Interviewer: The target is a DUF6036 domain-containing protein from Rubritalea.

Target sequence: MQNARELFESDLKIALQAASKAYDRKRFVVVGSASILASHPDAPGYLRLSADIDMFPIRRLKTETFKPGDEKVGQYSQFEVEHDFYVERVGDWTMLSQPEGWLERCVKYAIGEIEGHCLHPLDLAYNKTEAGREKDILFVAGMINEGIITSADLEKFIHNGCPHPELLEGVLKNYALVKERLRTS

Starting minibinder: VDLDYYGKEGLQEFLASMRSDLKNDPGINKRKFRVAARIILEHLQAHEEVRSLVPDLEAIIDKYL

The two are predicted to dock like this:
């Protein structure tokens, strides 16, 4: 069983530095729960619990492959032993269904010439609402309950931004589940 | 994501990741995968250098979607 721990902004820095070396790249997109560390490093601990930081390198060349770097920073690596979390290199295909402009909305986290383009909180919430797993729904509800985003803004974002009409109904169903978990006050 | 930045090997990794997610998570939301599959299929069909991957994507669609 993975042992999630509270991650901090310093862990995001460590992860990006290690990933830059492992993958020989300077620019990354940071997704998943850890993207909140750039915009809200002081978020409550339950929103910062994770076993990993999900990211993908920004490609410049069609022939690029990154699999060899996974051994250096991924699950079961020496990096994980040292830091009690690992870098998960994710496929960027999941961004195909994301509202247009998501990259420009990213919160840039710079460490010298290294850049982590971390999902904007609304994009993160949209991505998790679309995914719709119980843990994703709870995370989005937590973001709203803590005031990181508002339910009104997320609802507007879904209606205005959903790029594929055939997905809208499903996203709205999951958003209804998010609303069921909001504090009543 | 700009699919034009992926060559054949990059798209093979992309498809392998997609197959792994579908295989290992039976509760996964398949509707977004069907949309992604359609977009990727259109790209593979439009570009000769990666068109040979169409059977691999079709196999994922037939088995999991």
């Amino acid at each position: 069983m993975q042992n999630a721990r509270e991650l901090f902004e310093s862990d995001l820095k460590i992860a990006l530095q290690a990933a830059s070396k492992a993958y020989d790249r300077k620019r990354f997109v940071v997704v998943g729960s850890a993207s909140i560390l750039a915009s809200h490093p002081d978020a409550p601990g339950y929103l910062r619990l994770s076993a990993d930081i999900d990211m993908f390198p920004i490609r410049r060349l069609k022939t690029e492959t990154f699999k060899p770097g996974d051994e250096k920073v991924g699950q079961y690596s020496q990096f994980e032993v040292e830091h009690d979390f690992y870098v998960e290199r994710v496929g960027d295909w999941t961004m195909l269904s994301q509202p247009e402009g998501w990259l420009e909305r990213c919160v840039k986290y710079a460490i010298g010439e290294i850049e982590g383009h971390c999902l904007h909180p609304l994009d993160l919430a949209y991505n998790k609402t679309e995914a719709g797993r119980e843990k994703d729904i709870l995370f989005v509800a937590g973001m709203i309950n803590e005031g990181i985003i508002t339910s009104a803004d997320l609802e507007k974002f879904i209606h205005n931004g959903c790029p594929h009409p055939e997905l809208l109904e499903g996203v709205l169903k999951n958003y209804a589940l998010v609303k069921e978990r909001l504090r009543t006050s | 994501v700009d699919l034009d930045y992926y060559g054949k090997e990059g798209l093979q990794e992309f498809l392998a990741s997609m197959r792994s997610d579908l295989k290992n998570d039976p509760g996964i939301n398949k509707r977004k995968f069907r949309v992604a599959a359609r977009i990727i299929l259109e790209h593979l069909q439009a570009h000769e250098e990666v068109r040979s991957l169409v059977p691999d994507l079709e196999a994922i669609i037939d088995k999991y979607l």

Designer: Every structure and every effect on binding here is computed rather than measured, and reflects how a prediction judges the interface.

Interviewer: What does I39M, in the binder's second helix, do?

Designer: Predicted binding is about the same. Ile39 rests against the target's Leu96 and His164, and methionine reaches the same residues, so either hydrophobic side chain seems to serve. The starting design remains the parent, the best design so far, against which each variant is compared.

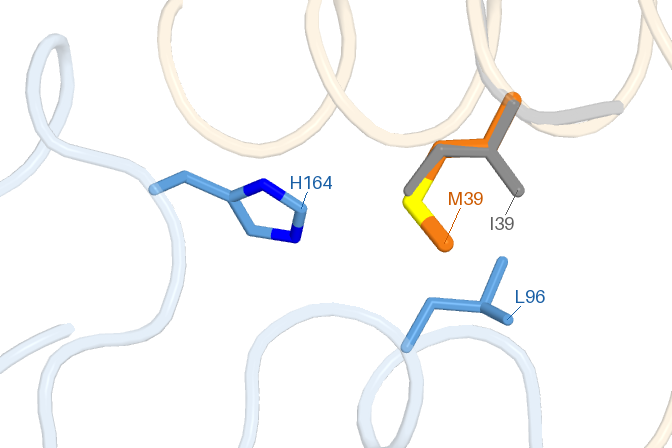
I39M is shown with the old side chain in gray, the new one in orange, and target residues Leu96 and His164 in blue. Only one of the repeated predictions is pictured each time, with dashes for its possible hydrogen bonds; the text goes by what most predictions agree on, which may be fewer bonds.

Interviewer: And Y6W, in the binder's opening loop?

Designer: That variant is predicted to bind worse. Tyr6 lies against the target's Arg59 and Asp92 and hydrogen-bonds to Asp92. With tryptophan, the binder cannot be placed reliably. The larger ring lacks tyrosine's hydroxyl, which may be what this site needs.

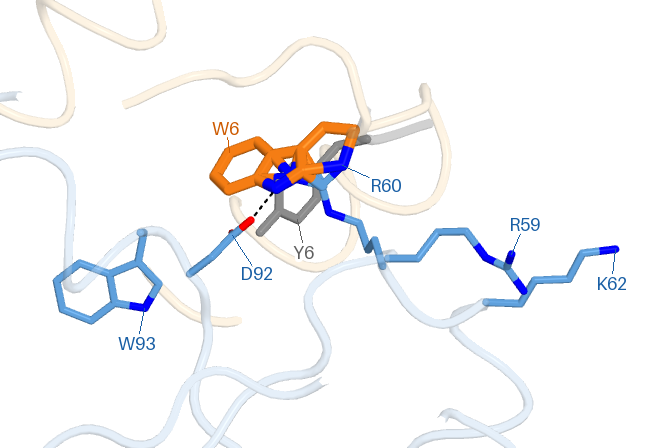
Y6W is shown with target residues including Arg59, Asp92 and Trp93.

Interviewer: How does F14P fare in the first helix?

Designer: There is little predicted change, so the parent stays. Phe14 contacts the target's Asp92 and Trp93, while proline keeps only Trp93. Elsewhere, binder Tyr5 meets target Arg60, and binder Ala36 gains contact with Trp93 as Lys32 loses it. Proline usually strains a helix, but these shifts may compensate.

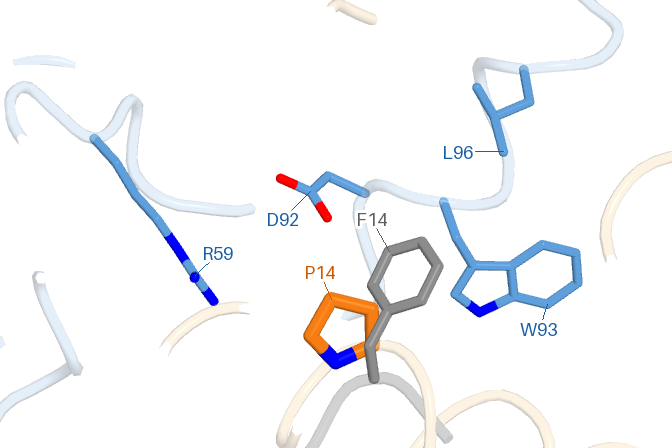
F14P appears beside the target's Arg59, Asp92, Trp93 and Leu96.

Interviewer: What about K32N, in the second helix?

Designer: It gives a predicted loss. Lys32 lies along the target's Trp93 and Glu130 and forms a salt bridge with Glu130. Asparagine is shorter and neutral, so it probably cannot fill that role, though the variant's position on the target is too uncertain to show its contacts.

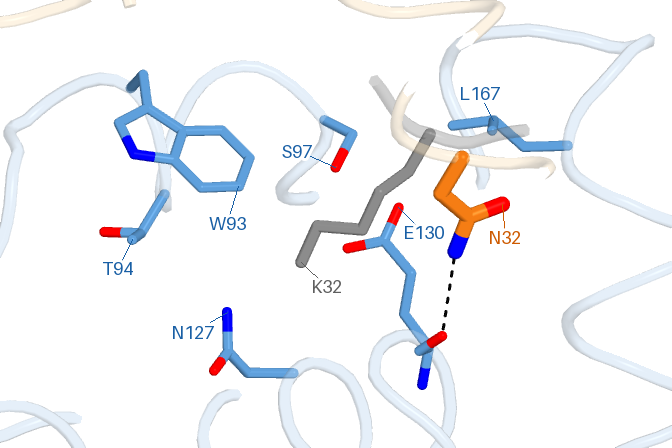
K32N is drawn with target residues including Trp93, Thr94 and Glu130.

Interviewer: Back in the first helix, what happens with F14G?

Designer: It is predicted to bind about as well as the parent and is not kept. Glycine only grazes the target's Trp93. Binder Lys32 leaves that tryptophan, but Ile40 reaches it, and binder Asn29 meets target Ala131. Together with the proline variant, this suggests the phenyl ring adds little overall.

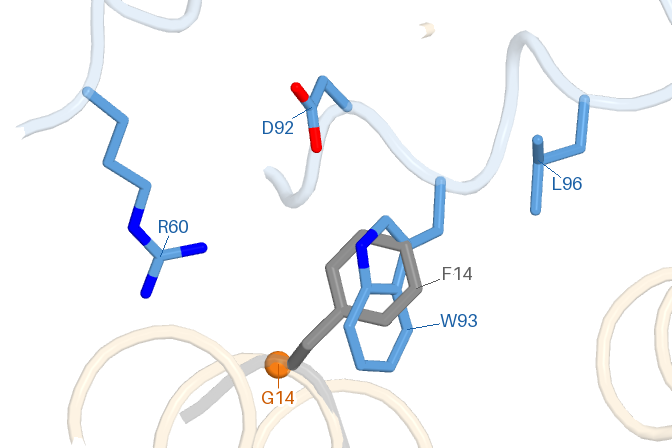
F14G is shown near the target's Arg60, Asp92, Trp93 and Leu96.

Interviewer: Y5E puts an acid in the opening loop. What follows?

Designer: Predicted binding holds level, and Tyr5 stays. The tyrosine only brushes the target's Arg59, Leu61 and Lys62, whereas glutamate forms a salt bridge with Lys62. However, the binder's Glu49 loses its own bridge to that lysine, so one pairing may simply replace another.

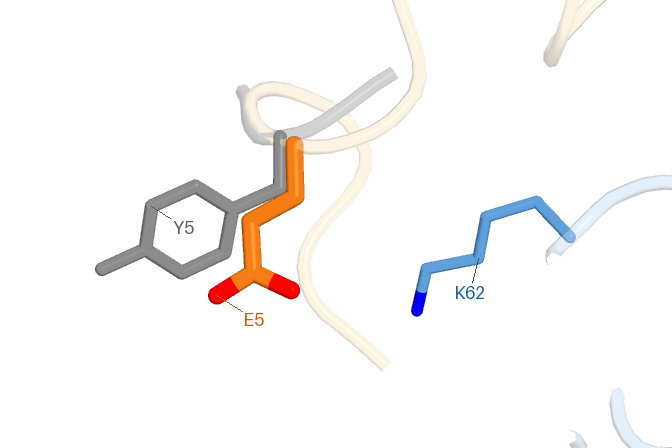
Y5E is shown with target Lys62, the old binder laid onto the new pose.

Interviewer: How about K32G?

Designer: This is a poorer predicted binder, with no dependable placement on the target. Glycine removes the side chain that meets the target's Trp93 and Glu130, and it can also loosen a helix. Since asparagine gives a predicted loss too, missing reach and charge are a plausible shared cause.

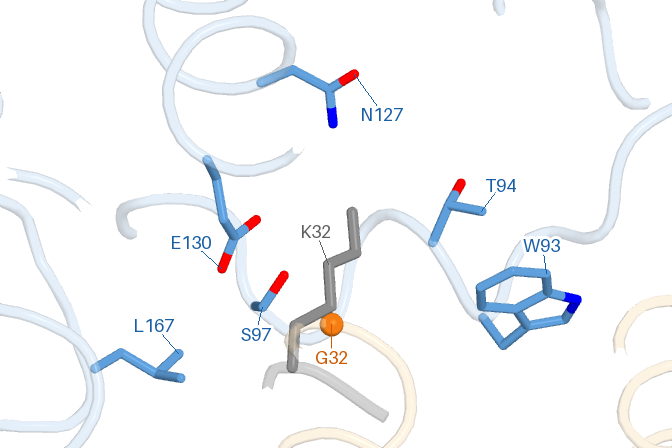
K32G appears with target residues including Trp93, Thr94 and Glu130.

Interviewer: What does G10R do in the first helix?

Designer: The variant is predicted to bind more weakly. Gly10 sits in faint contact with the target's Arg59, Lys62 and Glu64. A large positive side chain might crowd this spot or repel the basic residues, but no trustworthy arrangement of the complex emerges to confirm either idea.

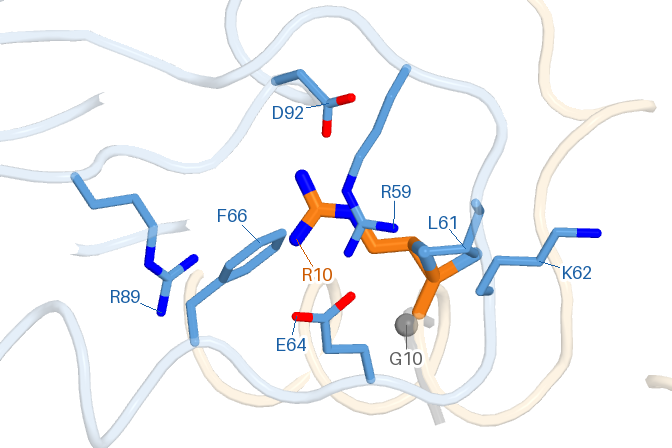
G10R is drawn among target residues including Arg59, Lys62 and Glu64.

Interviewer: And D4A, in the opening loop?

Designer: It is a predicted loss. Asp4 hardly touches the target's Lys62, yet with alanine the binder's placement becomes uncertain. The contacts do not explain this; the aspartate might shape the loop or attract the basic patch from a distance.

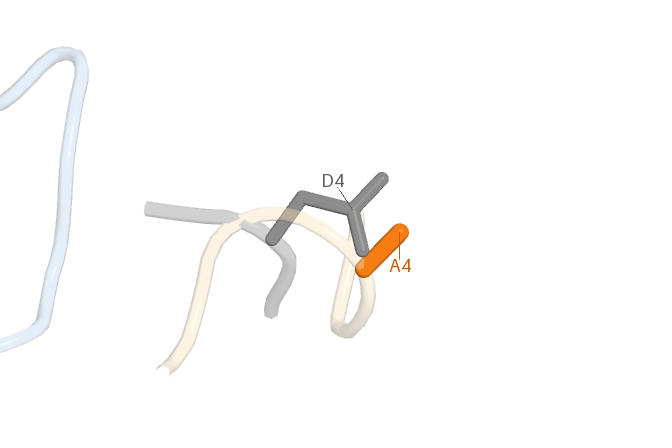
D4A is shown with no target residue close enough to be drawn.

Interviewer: What comes of F14M?

Designer: A large predicted gain, and this variant becomes the parent. Methionine keeps the contact with target Trp93 but not the one with Asp92. Binder Val1 now reaches target Phe56, and binder Tyr5 settles against target Arg59 and Arg60, while binder Lys32 loses Trp93. A flexible hydrophobic chain may fit beside the tryptophan better than a rigid ring and let the opening loop seat. Removing the ring alone seems insufficient, since proline and glycine give no predicted gain.

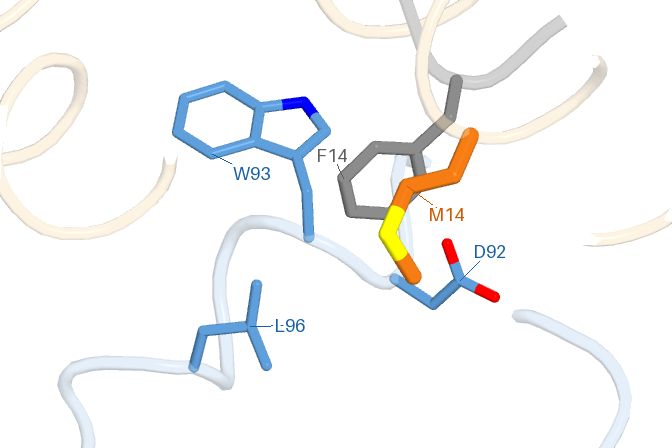
F14M is shown beside the target's Asp92, Trp93 and Leu96.

Interviewer: On that parent, how does E9N fare in the first helix?

Designer: It is predicted to bind better and is carried forward with Met14. Glu9 only skims the target's Thr65, and asparagine has no consistent partner. Farther away, binder Asn29 gains hydrogen bonds to target Glu130 and the backbone of Ala131, and binder Arg31 meets target Gly170. Meanwhile, binder Asp21 and Ile28 lose contact with target Trp93. The effect looks indirect, and the local contacts do not account for it.

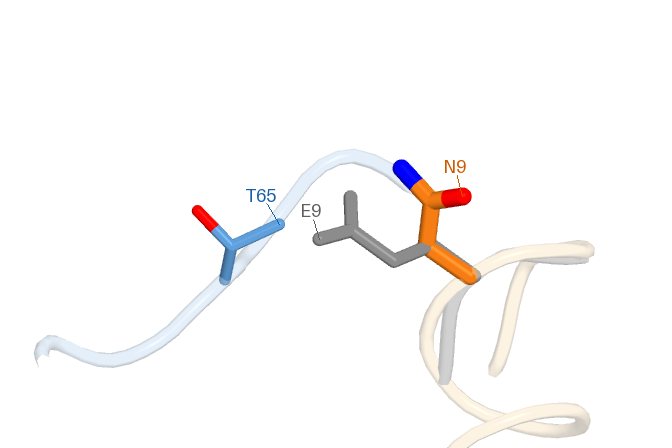
E9N is drawn with the target's Thr65.

Interviewer: What is the effect of K32V?

Designer: Predicted binding is weaker, so lysine stays. In this parent, Lys32 lies against the target's Trp93, Thr94 and Glu130; valine touches Glu130 and Leu167. Binder Ile39 gains contact with target His164, but Val1 leaves target Phe56 and Asn29 loses its new hydrogen bonds. Lysine has no salt bridge in this parent, so its length may matter as well as its charge.

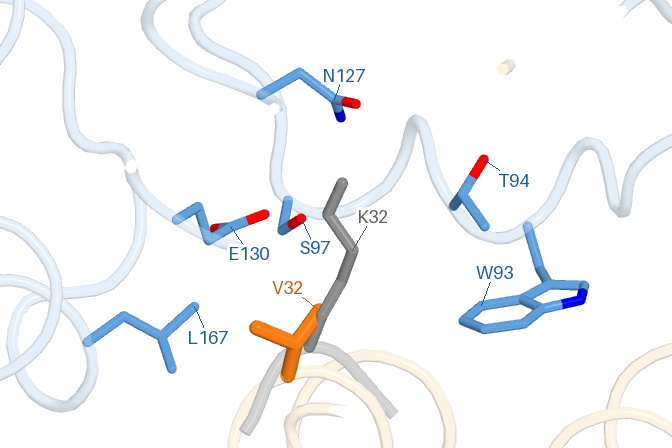
K32V appears with target residues including Trp93, Thr94, Glu130 and Leu167.

Interviewer: And L3V, in the opening loop?

Designer: That brings a large predicted loss. Leu3 nestles against the target's Leu96, while valine makes no lasting contact. Binder Val1 and Tyr5 also lose target Phe56 and Arg60, respectively, and Asn29 loses a hydrogen bond to target Glu130. A new salt bridge from binder Glu13 to target Arg89 does not compensate. Leucine's extra reach appears to help anchor the whole loop.

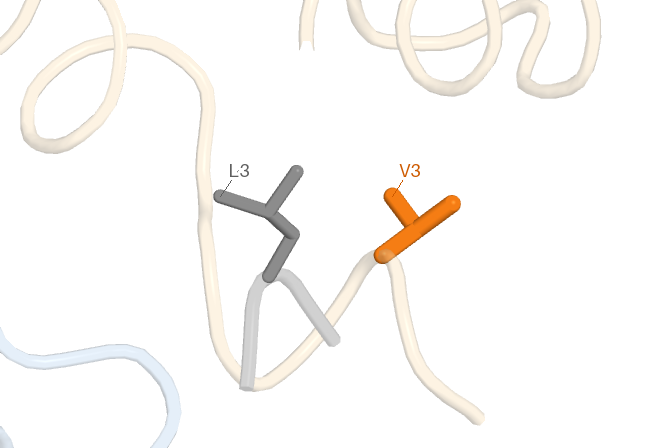
L3V is shown with the old binder laid onto the new pose and no target residue near enough to draw.

Interviewer: In the same loop, what does Y6D do?

Designer: It is predicted to bind far worse. Aspartate gives up tyrosine's contacts with target Arg59 and Asp92, including the hydrogen bond. Binder Glu13 trades its salt bridge with Arg59 for contacts with target Arg60, Lys62 and the Thr63 backbone. Binder Val1 loses target Phe56, and Asn29 a hydrogen bond to target Glu130. With tryptophan also disfavored, the site seems to suit tyrosine's particular size and hydroxyl.

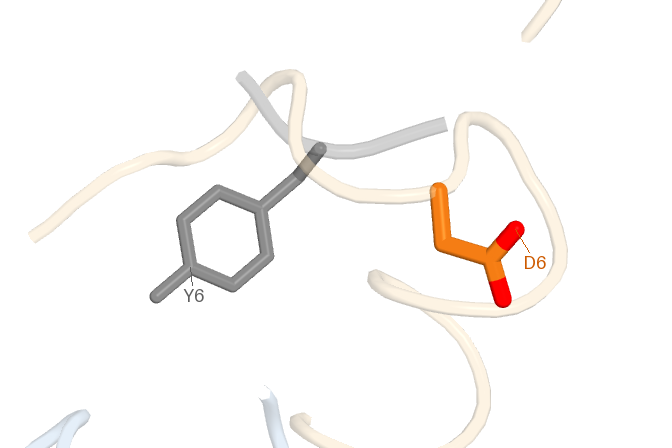
Y6D is shown with the old binder overlaid on the new pose and no target residue within drawing range.

Interviewer: How does F33A fare in the second helix?

Designer: The variant is predicted to bind more tightly and becomes the parent. Alanine still touches the target's Trp93, as phenylalanine does. Binder Asp21 regains its hydrogen bond to Trp93, Ile28 returns to that ring, and Lys32 forms its salt bridge with target Glu130. In exchange, the contacts that binder Asn29 and Arg31 gain with E9N disappear. The small side chain may give its neighbors room to close around the tryptophan.

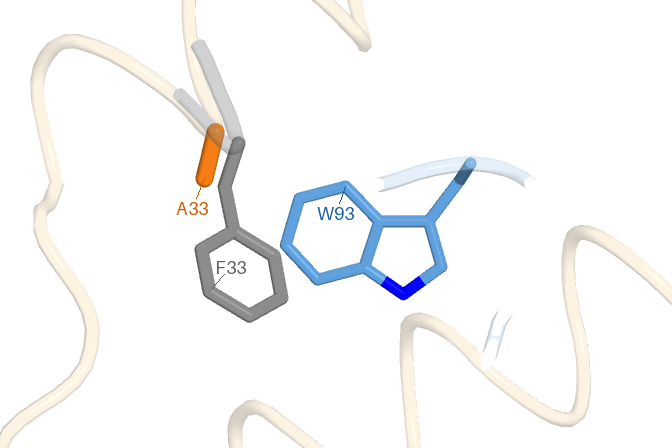
F33A is drawn beside the target's Trp93.

Interviewer: What about R38K, farther along that helix?

Designer: There is no clear predicted gain or loss, and Arg38 stays. Both side chains form a salt bridge with the target's Glu166, so either positive group seems adequate.

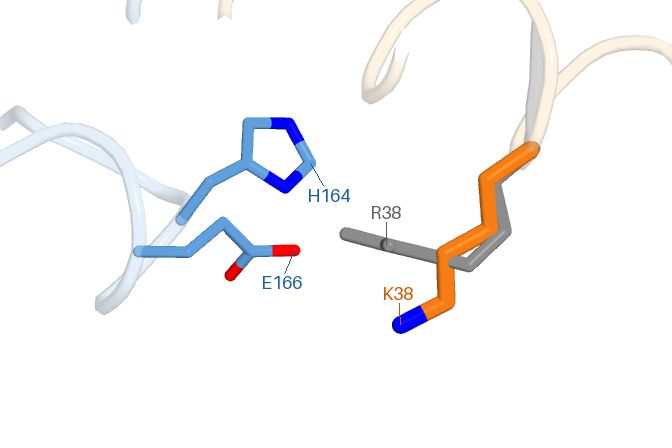
R38K appears with the target's His164 and Glu166.

Interviewer: And G27D, in the loop between the helices?

Designer: Predicted binding is essentially unchanged, so the parent stands. Glycine and aspartate alike make only glancing contact with the target's Arg133. An acid near an arginine might be expected to form a salt bridge, but none appears.

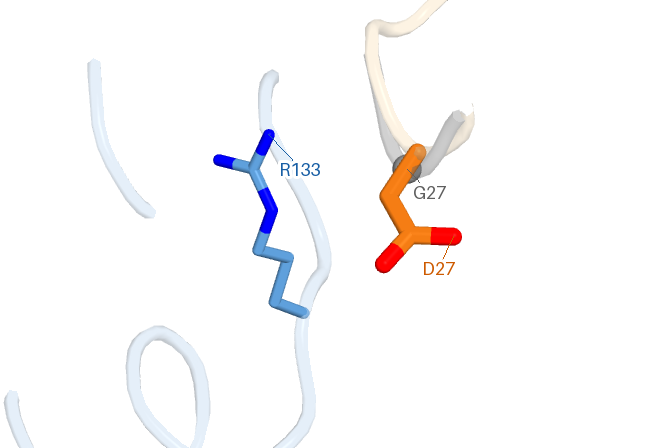
G27D is shown near the target's Arg133.

Interviewer: What happens with A33W?

Designer: It is a far poorer predicted binder. The new tryptophan touches target Trp93, as alanine does, but the binder's Val1, Leu3 and Met14 lose their respective contacts with the target's Phe56, Leu96 and Asp92. Bulk here probably pushes other parts of the binder out of place, which fits the predicted preference for alanine over phenylalanine.

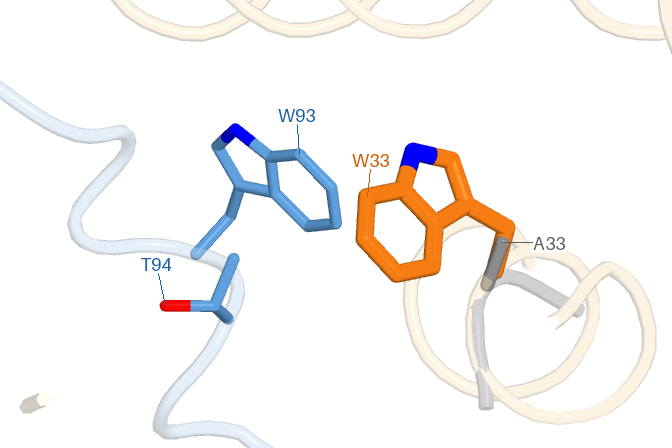
A33W is drawn with the target's Trp93 and Thr94.

Interviewer: Which design ranks best overall?

Designer: The one carrying E9N/F14M/F33A. It is predicted to bind far better than the starting design, and its interface is modelled with confidence.

Its sequence: VDLDYYGKNGLQEMLASMRSDLKNDPGINKRKARVAARIILEHLQAHEEVRSLVPDLEAIIDKYL

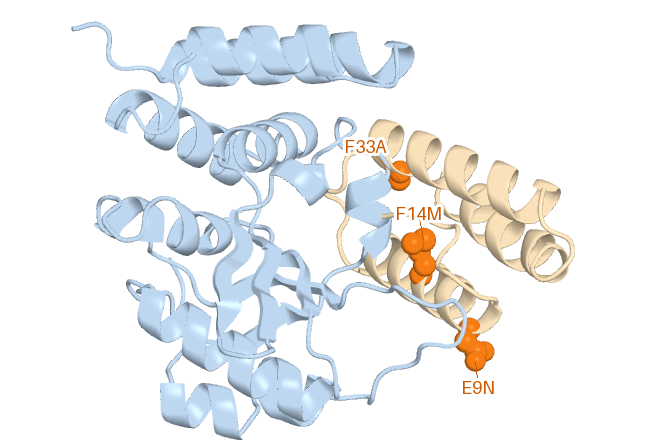
The whole final complex is shown with the target in pale blue, the binder in pale orange, and the side chains changed by E9N/F14M/F33A as orange spheres.

Interviewer: What does this target want from a binder?

Designer: The predictions favor a close, uncrowded hydrophobic fit around the target's Trp93 and Leu96. On the binder, that means flexible methionine at position 14 and small alanine at 33. Met18, Ile28 and Ala36 also surround the tryptophan, and Asp21 hydrogen-bonds to it. Leu96 is covered by the binder's Val1, Leu3, Ala36, Ile39 and Ile40, with leucine's reach preferred at position 3 and methionine tolerated at 39.

At the target's Arg59 and Asp92, they favor tyrosine at binder position 6, with Asp4 and Gly10 retained nearby. Asparagine is preferred to glutamate at position 9, for unclear reasons. Long, positive Lys32 suits the target's Glu130, and either arginine or lysine at 38 suits Glu166. The binder's Glu13, Asp25 and Glu49 pair with the target's Arg59, Arg133 and Lys62, though no swap tests them directly.

The predictions argue against large aromatic rings at position 33, arginine at 10, alanine at 4, shortening Leu3 or Lys32, and exchanging Tyr6 for a larger ring or a short acid.